Side-chain replacements in a minibinder against Immunity protein 35 domain-containing protein

The target was Immunity protein 35 domain-containing protein, possibly a single domain of it: MNQALLHEIAKRNGFIVALFSDHPDFFSSWSLRVTKSNTTYMIDNDGRNGWLILHKETSPNKYQELDKKTSHTMNNNEKANICEIWLQTISS

The starting minibinder was: SLLSPYEPELQWILERLDRKGPGYLPELLIAFREFVEKKGVSEEDIEIIMPVVRRRVRAVLAA

Predicted starting complex, target first:
């Protein structure tokens, strides 16, 4: 996944990227941690099982799944578009 | 060590396990084994690695 693309998407929607963890050799998996207004969200791409998952941090190191999309047939731009839709929804 | 080249992926797995809980343990262990097999690690070396991985997982679940 292109880190610059995800950073740009986060920035234009008012989020700060706290962490990007890219694992191309682990089934093209990655994680994106973003913060806005003292709230942390995590987006996981599970490349082995084909899931793109949005989480909200509810307490330190505790996360609640908010949404999940099947990603078996998505390219990186399609995954980034889902990320932007999620971040826009959170911001509204 | 035999595990050292794969530490970043193991850490990513451990973080997911901590978020998702112990029910995801079998899936994550299968995924990690499959990953190291695809990297060309011999069956003999995998049998050395996997007990170390399982120990790391138990430590996360106990915390």
């Amino acid at each position: 996944m292109n880190q610059a693309l995800l950073h740009e998407i986060a920035k234009r929607n008012g989020f700060i990227v706290a962490l990007f963890s890219d694992h191309p050799d682990f089934f093209s998996s990655w994680s994106l941690r973003v913060t806005k207004s003292n709230t942390t969200y995590m987006i996981d791409n599970d490349g082995r099982n084909g899931w793109l998952i949005l989480h909200k941090e509810t307490s330190p190191n505790k996360y609640q799944e908010l949404d999940k999309k099947t990603s078996h047939t998505m390219n990186n731009n399609e995954k980034a578009n889902i990320c932007e839709i999620w971040l826009q929804t959170i911001s509204s | 060590s035999l595990l050292s080249p794969y530490e970043p992926e193991l850490q990513w797995i451990l973080e997911r396990l901590d978020r998702k809980g112990p029910g995801y343990l079998p899936e994550l262990l299968i995924a990690f084994r499959e990953f190291v097999e695809k990297k060309g690690v011999s069956e003999e070396d995998i049998e050395i690695i996997m007990p170390v991985v399982r120990r790391r997982v138990r430590a996360v679940l106990a915390a």

All structures and outcomes described here were computed, so every statement about binding is a prediction rather than a measurement.

In the first round, F to Y at position 35 of the binder scored below the starting sequence, which remained the working design. F35, in helix 2, had rested against target D25 and F26. The tyrosine variant could not be placed reliably, perhaps because the site accommodated an added hydroxyl poorly.

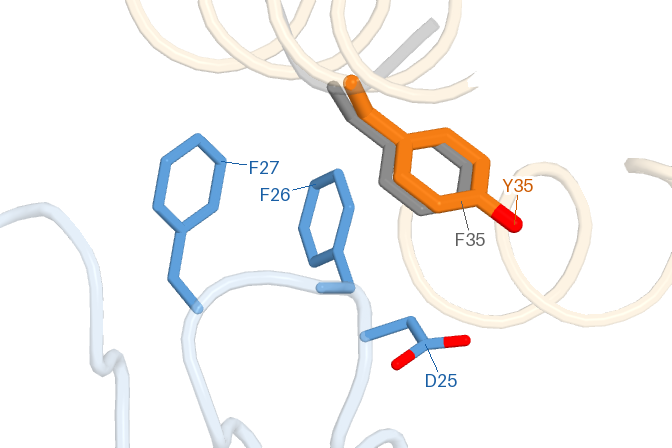
F to Y at position 35 near target D25, F26 and F27, with the old side chain gray, the new one orange and target residues blue. Here and below, any dashes link polar atoms that lie close in one sampled model; a bond that most other predictions lack is treated as absent in the text.

Round two tried F to R at position 35, and the modelled interface deteriorated sharply. No dependable binding arrangement emerged. Both replacements made this position more polar, suggesting that target F26 favored a nonpolar neighbor.

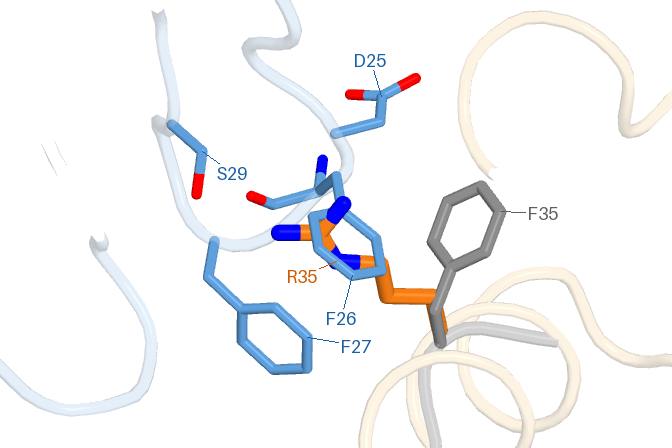
F to R at position 35, overlaid on the earlier pose, near target D25, F26 and F27.

Round three combined P to F at position 8 with K to Y at position 39 and came out far behind in the prediction. Binder P8 had only grazed target H23, whereas K39 had formed a salt bridge with target D25. Losing that charge pair may have mattered, but the variant's placement was uncertain and neither replacement was tested alone.

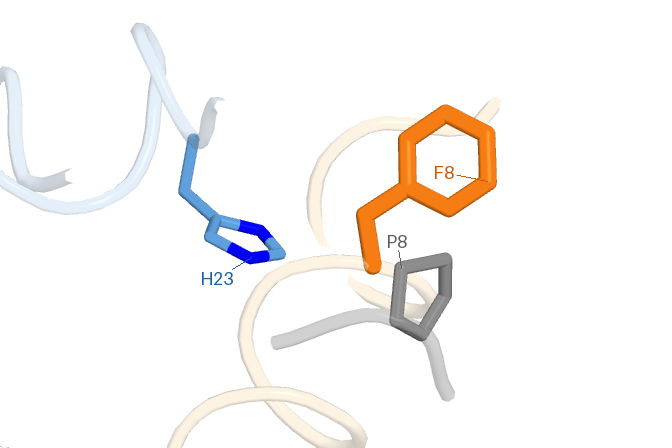
P to F at position 8, overlaid on the earlier pose, near target H23.

In round four, I to A at position 30 was predicted to be advantageous and entered the working design. Both side chains, in helix 2, made only marginal contact with target R48, so the local contacts did not explain the gain. Elsewhere, binder R19 reached target H55, and binder K20 approached the like charge of target K68.

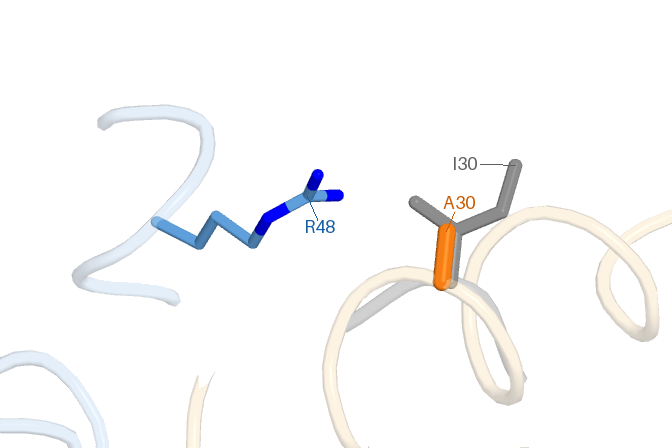
I to A at position 30 beside target R48.

Round five paired I to M at position 13 with R to N at position 19 and scored far below the working design. In helix 1, I13 had touched target F26, while R19 had lain against target M42, H55 and Y63 and paired with D44. Short, neutral asparagine could not supply that salt bridge, although without a reliable model the cause remained open.

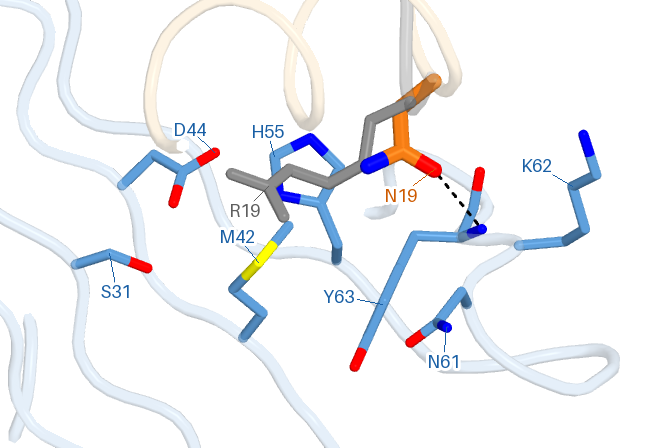
R to N at position 19 among target M42, D44, H55 and Y63.

With R to N at position 19 and K to Y at position 20 in round six, the modelled interface deteriorated. N19 retained target M42 and Y63 but lost H55 and D44. Y20 exchanged lysine's salt bridge to target E65 for a hydrogen bond to D44 and contact with H55. Binder R16 switched from target D46 to D44, and binder W12 lost its hydrogen bond to target S31. The new contacts apparently did not compensate for removing two positive charges near acidic residues.

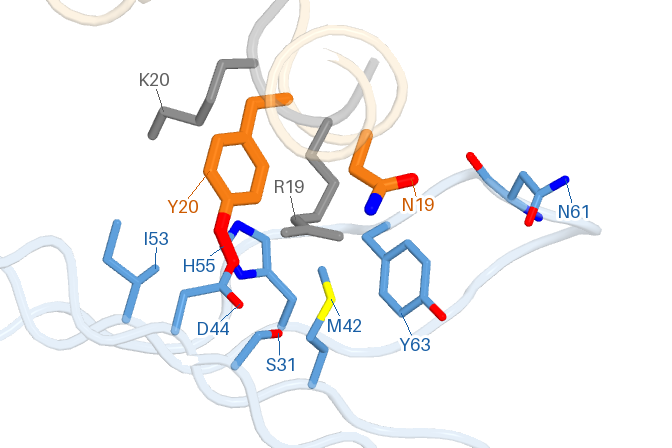
R to N at position 19 and K to Y at position 20 near target M42, D44, H55 and Y63.

Round seven, E to Q at position 27 with A to L at position 31, was predicted to be severely damaging. Binder E27 had hydrogen-bonded to target N49, and A31 had sat against target F26 and R48. The variant found no convincing placement, possibly because leucine was too bulky there, though its effect was not isolated.

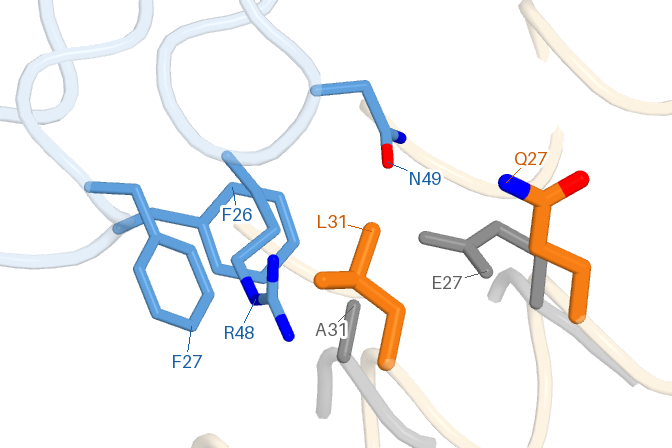
E to Q at position 27 and A to L at position 31 near target F26, F27, R48 and N49.

In round eight, E to F at position 9 with F to M at position 35 scored far below the working design. Binder E9 had contacted target H23 and F26, and F35 target D25 and F26. Changing two neighbors of F26 may have disrupted the fit around its ring, but the new complex was too uncertain to show this.

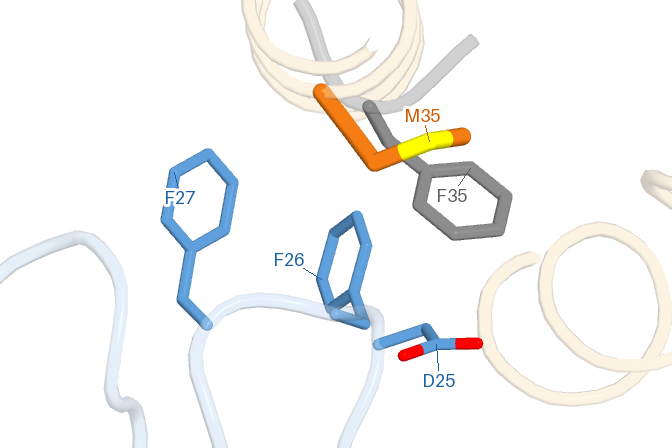
F to M at position 35 near target D25, F26 and F27.

Round nine introduced R to H at position 16 and K to V at position 38, and came out far behind in the prediction. Binder R16 had formed a salt bridge with target D46, and K38 had leaned on target F27. The shorter replacements plausibly lacked the necessary reach or charge, although no trustworthy pose was obtained.

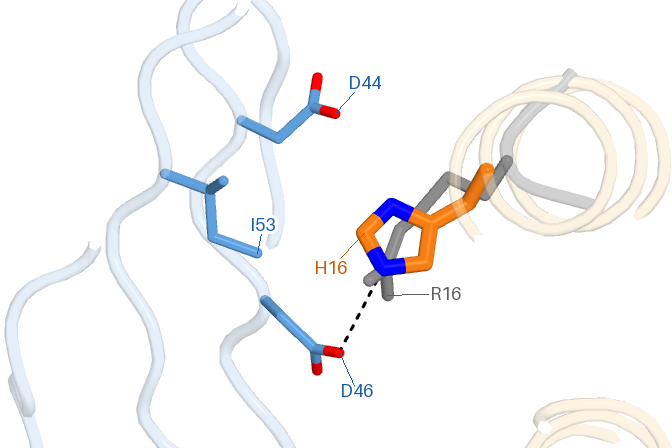
R to H at position 16 near target D44, D46 and I53.

In round ten, W to F at position 12 and K to R at position 20 improved the modelled interface greatly, and both were carried forward. F12 kept tryptophan's contacts with target H23, F26, S29 and W30, added S21 and gave up the hydrogen bond to S31. R20 met target I53 in place of lysine's salt bridge to E65. Binder E9 gained a hydrogen bond to target H23, and binder R16 traded its D46 salt bridge for a hydrogen bond to the target N45 backbone. The smaller ring may have seated helix 1 better, but the credit belonged to the pair.

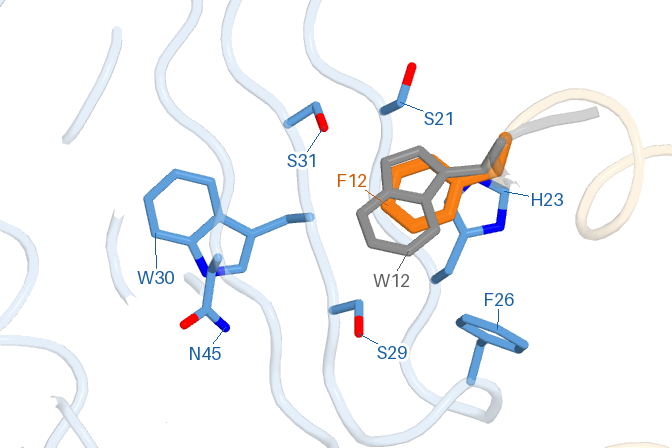
W to F at position 12 among target S21, H23, F26, S29, W30 and S31.

Round eleven, E to A at position 9 with A to D at position 30, was predicted to be damaging. A9 lost the hydrogen bond and packing with target H23 and scarcely reached F26, while D30 remained peripheral to target R48. The loss at position 9 seemed the likelier cause, and new contacts from binder F35 and K38 to target F27 did not offset it.

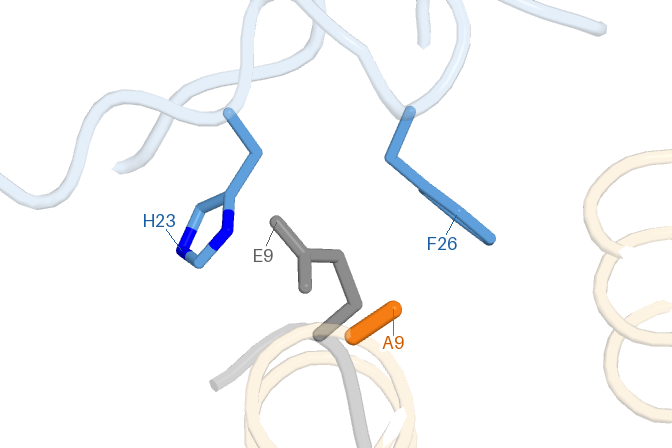
E to A at position 9 near target H23 and F26.

In round twelve, L to A at position 25 and E to N at position 27 came out ahead in the prediction, and both were retained. Position 25 had no persistent target contact in either form. N27 kept the hydrogen bond to target N49, added one involving the backbone with R48, and removed a negative charge near target D46. Binder R16 also gained a salt bridge to target D44 and a hydrogen bond to S31. Relief of repulsion was a plausible, though unisolated, contribution.

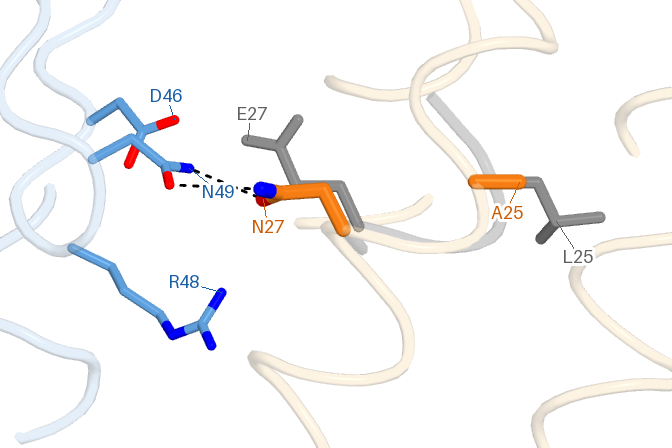
L to A at position 25 and E to N at position 27, shown with target D46, R48 and N49.

Round thirteen tested F to H at position 12, which scored far below the working design. The phenyl ring had nestled among target S21, H23, F26, S29 and W30, whereas the histidine variant could not be positioned with confidence. A more polar ring apparently suited this partly aromatic patch poorly.

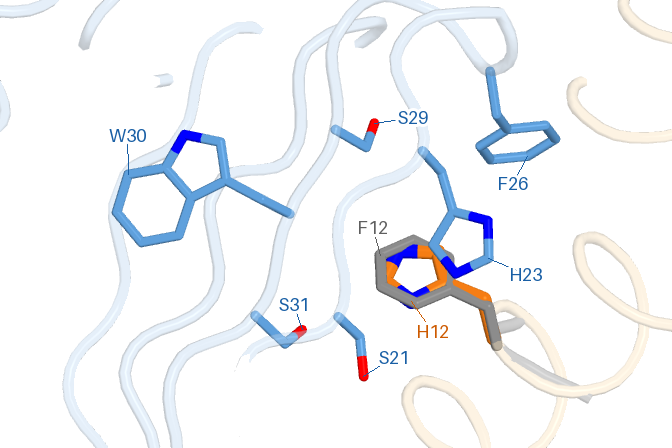
F to H at position 12, overlaid on the earlier pose, near target H23, F26 and W30.

With I to A at position 13 in round fourteen, the modelled interface improved, and the replacement was kept. Alanine still touched target F26, and binder F12 now reached target S31. Binder R16 gained a salt bridge to target D46 and a hydrogen bond to S29, losing those to S31 and the W30 backbone, while binder Y24 lost its hydrogen bond to D46. Reduced bulk may have let the neighboring side chains settle more favorably.

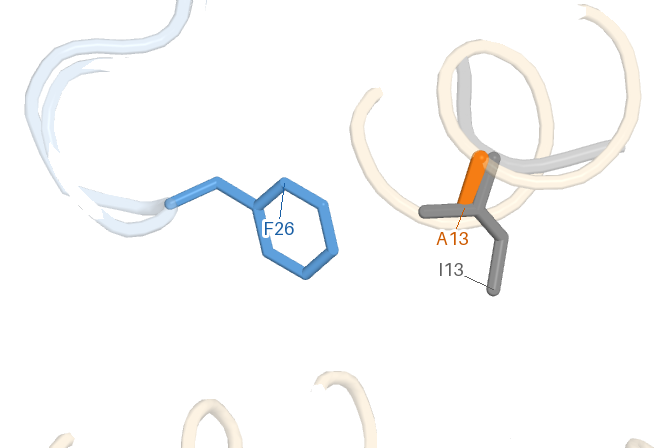
I to A at position 13 beside target F26.

Round fifteen, E to D at position 9 with R to M at position 16, was predicted to be tolerated, scoring about level with the working design, which stayed unchanged. D9 preserved the hydrogen bond to target H23 and contact with F26. M16 still lay against target D44 and D46 but lacked arginine's salt bridges and hydrogen bonds. Packing may therefore have provided much of this position's value, unless the two replacements offset each other.

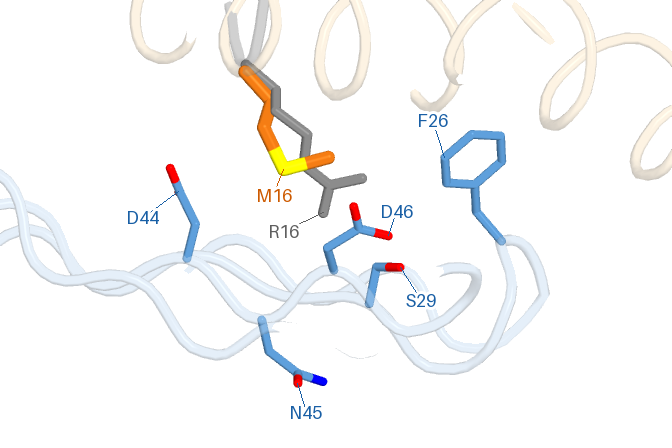
R to M at position 16 near target S29, D44, N45 and D46.

In round sixteen, F to N at position 12 made the modelled interface deteriorate steeply. No reliable complex was obtained without the ring that had spanned the target patch around H23, F26 and W30. As with histidine, the result pointed to a need for hydrophobic surface.

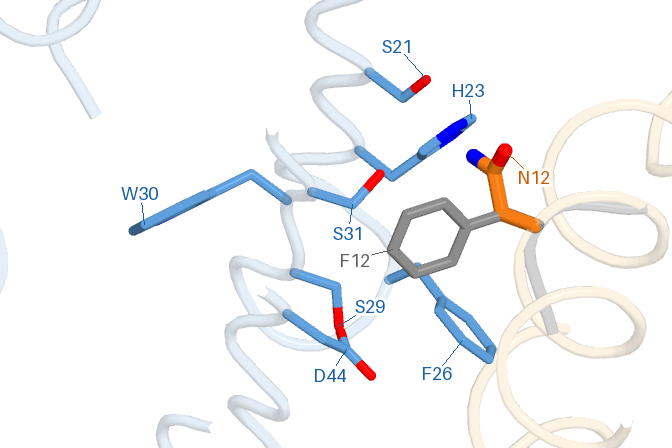
F to N at position 12, overlaid on the earlier pose, near target H23, F26 and W30.

Round seventeen applied E to A at position 9 alone and came out behind in the prediction. A9 touched target F26 but no longer engaged H23, and binder R16 lost its links to target S29 and D44. Since the tolerated aspartate variant had kept the H23 hydrogen bond, that bond appeared to matter.

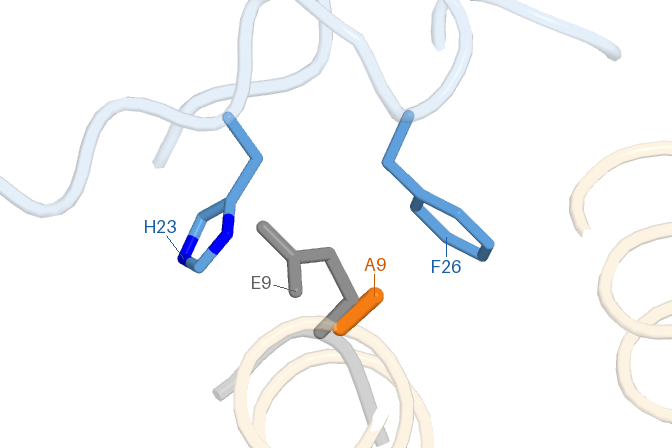
E to A at position 9 beside target H23 and F26.

Round eighteen combined A to L at position 31 with E to L at position 34 and was predicted to be strongly damaging. L31 contacted target F27 and R48 rather than F26 and R48, while L34 kept target F27 but lost the salt bridge to R48. The binder shifted, and its E9, F12 and R16 each lost a contact. Crowding and the missing charge pair could both have contributed.

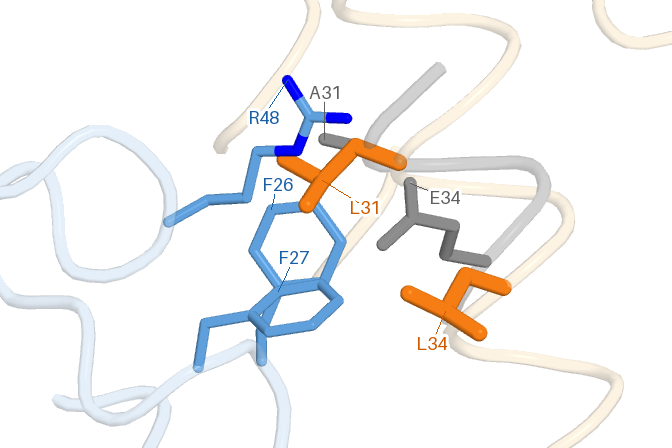
A to L at position 31 and E to L at position 34 near target F26, F27 and R48.

The best design overall was the working design from round fourteen, carrying F12, A13, R20, A25, N27 and A30. It scored far above the start and had a confidently predicted interface.

Its sequence was: SLLSPYEPELQFALERLDRRGPGYAPNLLAAFREFVEKKGVSEEDIEIIMPVVRRRVRAVLAA

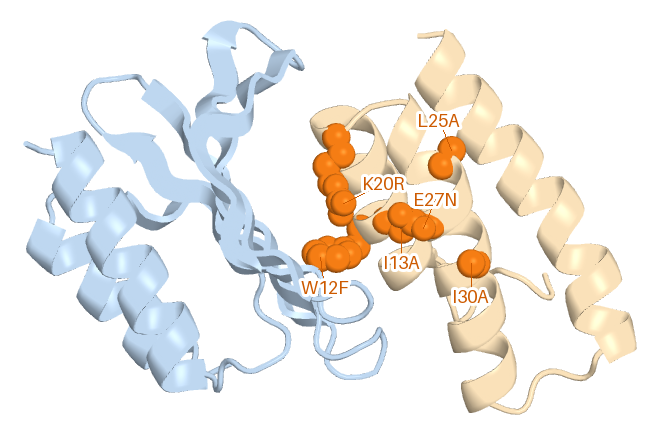
The whole final complex, with the target pale blue, the binder pale orange and side chains differing from the start as orange spheres.

Taken together, the predictions favored a binder that surrounded target F26 using both helices. In helix 1, they preferred phenylalanine at position 12, an acidic residue at 9 able to hydrogen-bond to target H23, and a small alanine at 13. Arginines at 16, 19 and 20 complemented target D44 and D46, with the latter two also covering M42, Y63 and I53, although methionine at 16 was tolerated in one pairing.

In helix 2, the favored design placed F35 and a small A31 against target F26, paired E34 with target R48 and K39 with target D25, and held neutral asparagine at 27 and alanine at 30. The predictions most clearly disfavored histidine or asparagine at 12, tyrosine or arginine at 35, and alanine at 9. On the weaker evidence of paired replacements, they also argued against leucine at 31 and against removing the charges at 19, 34 or 39.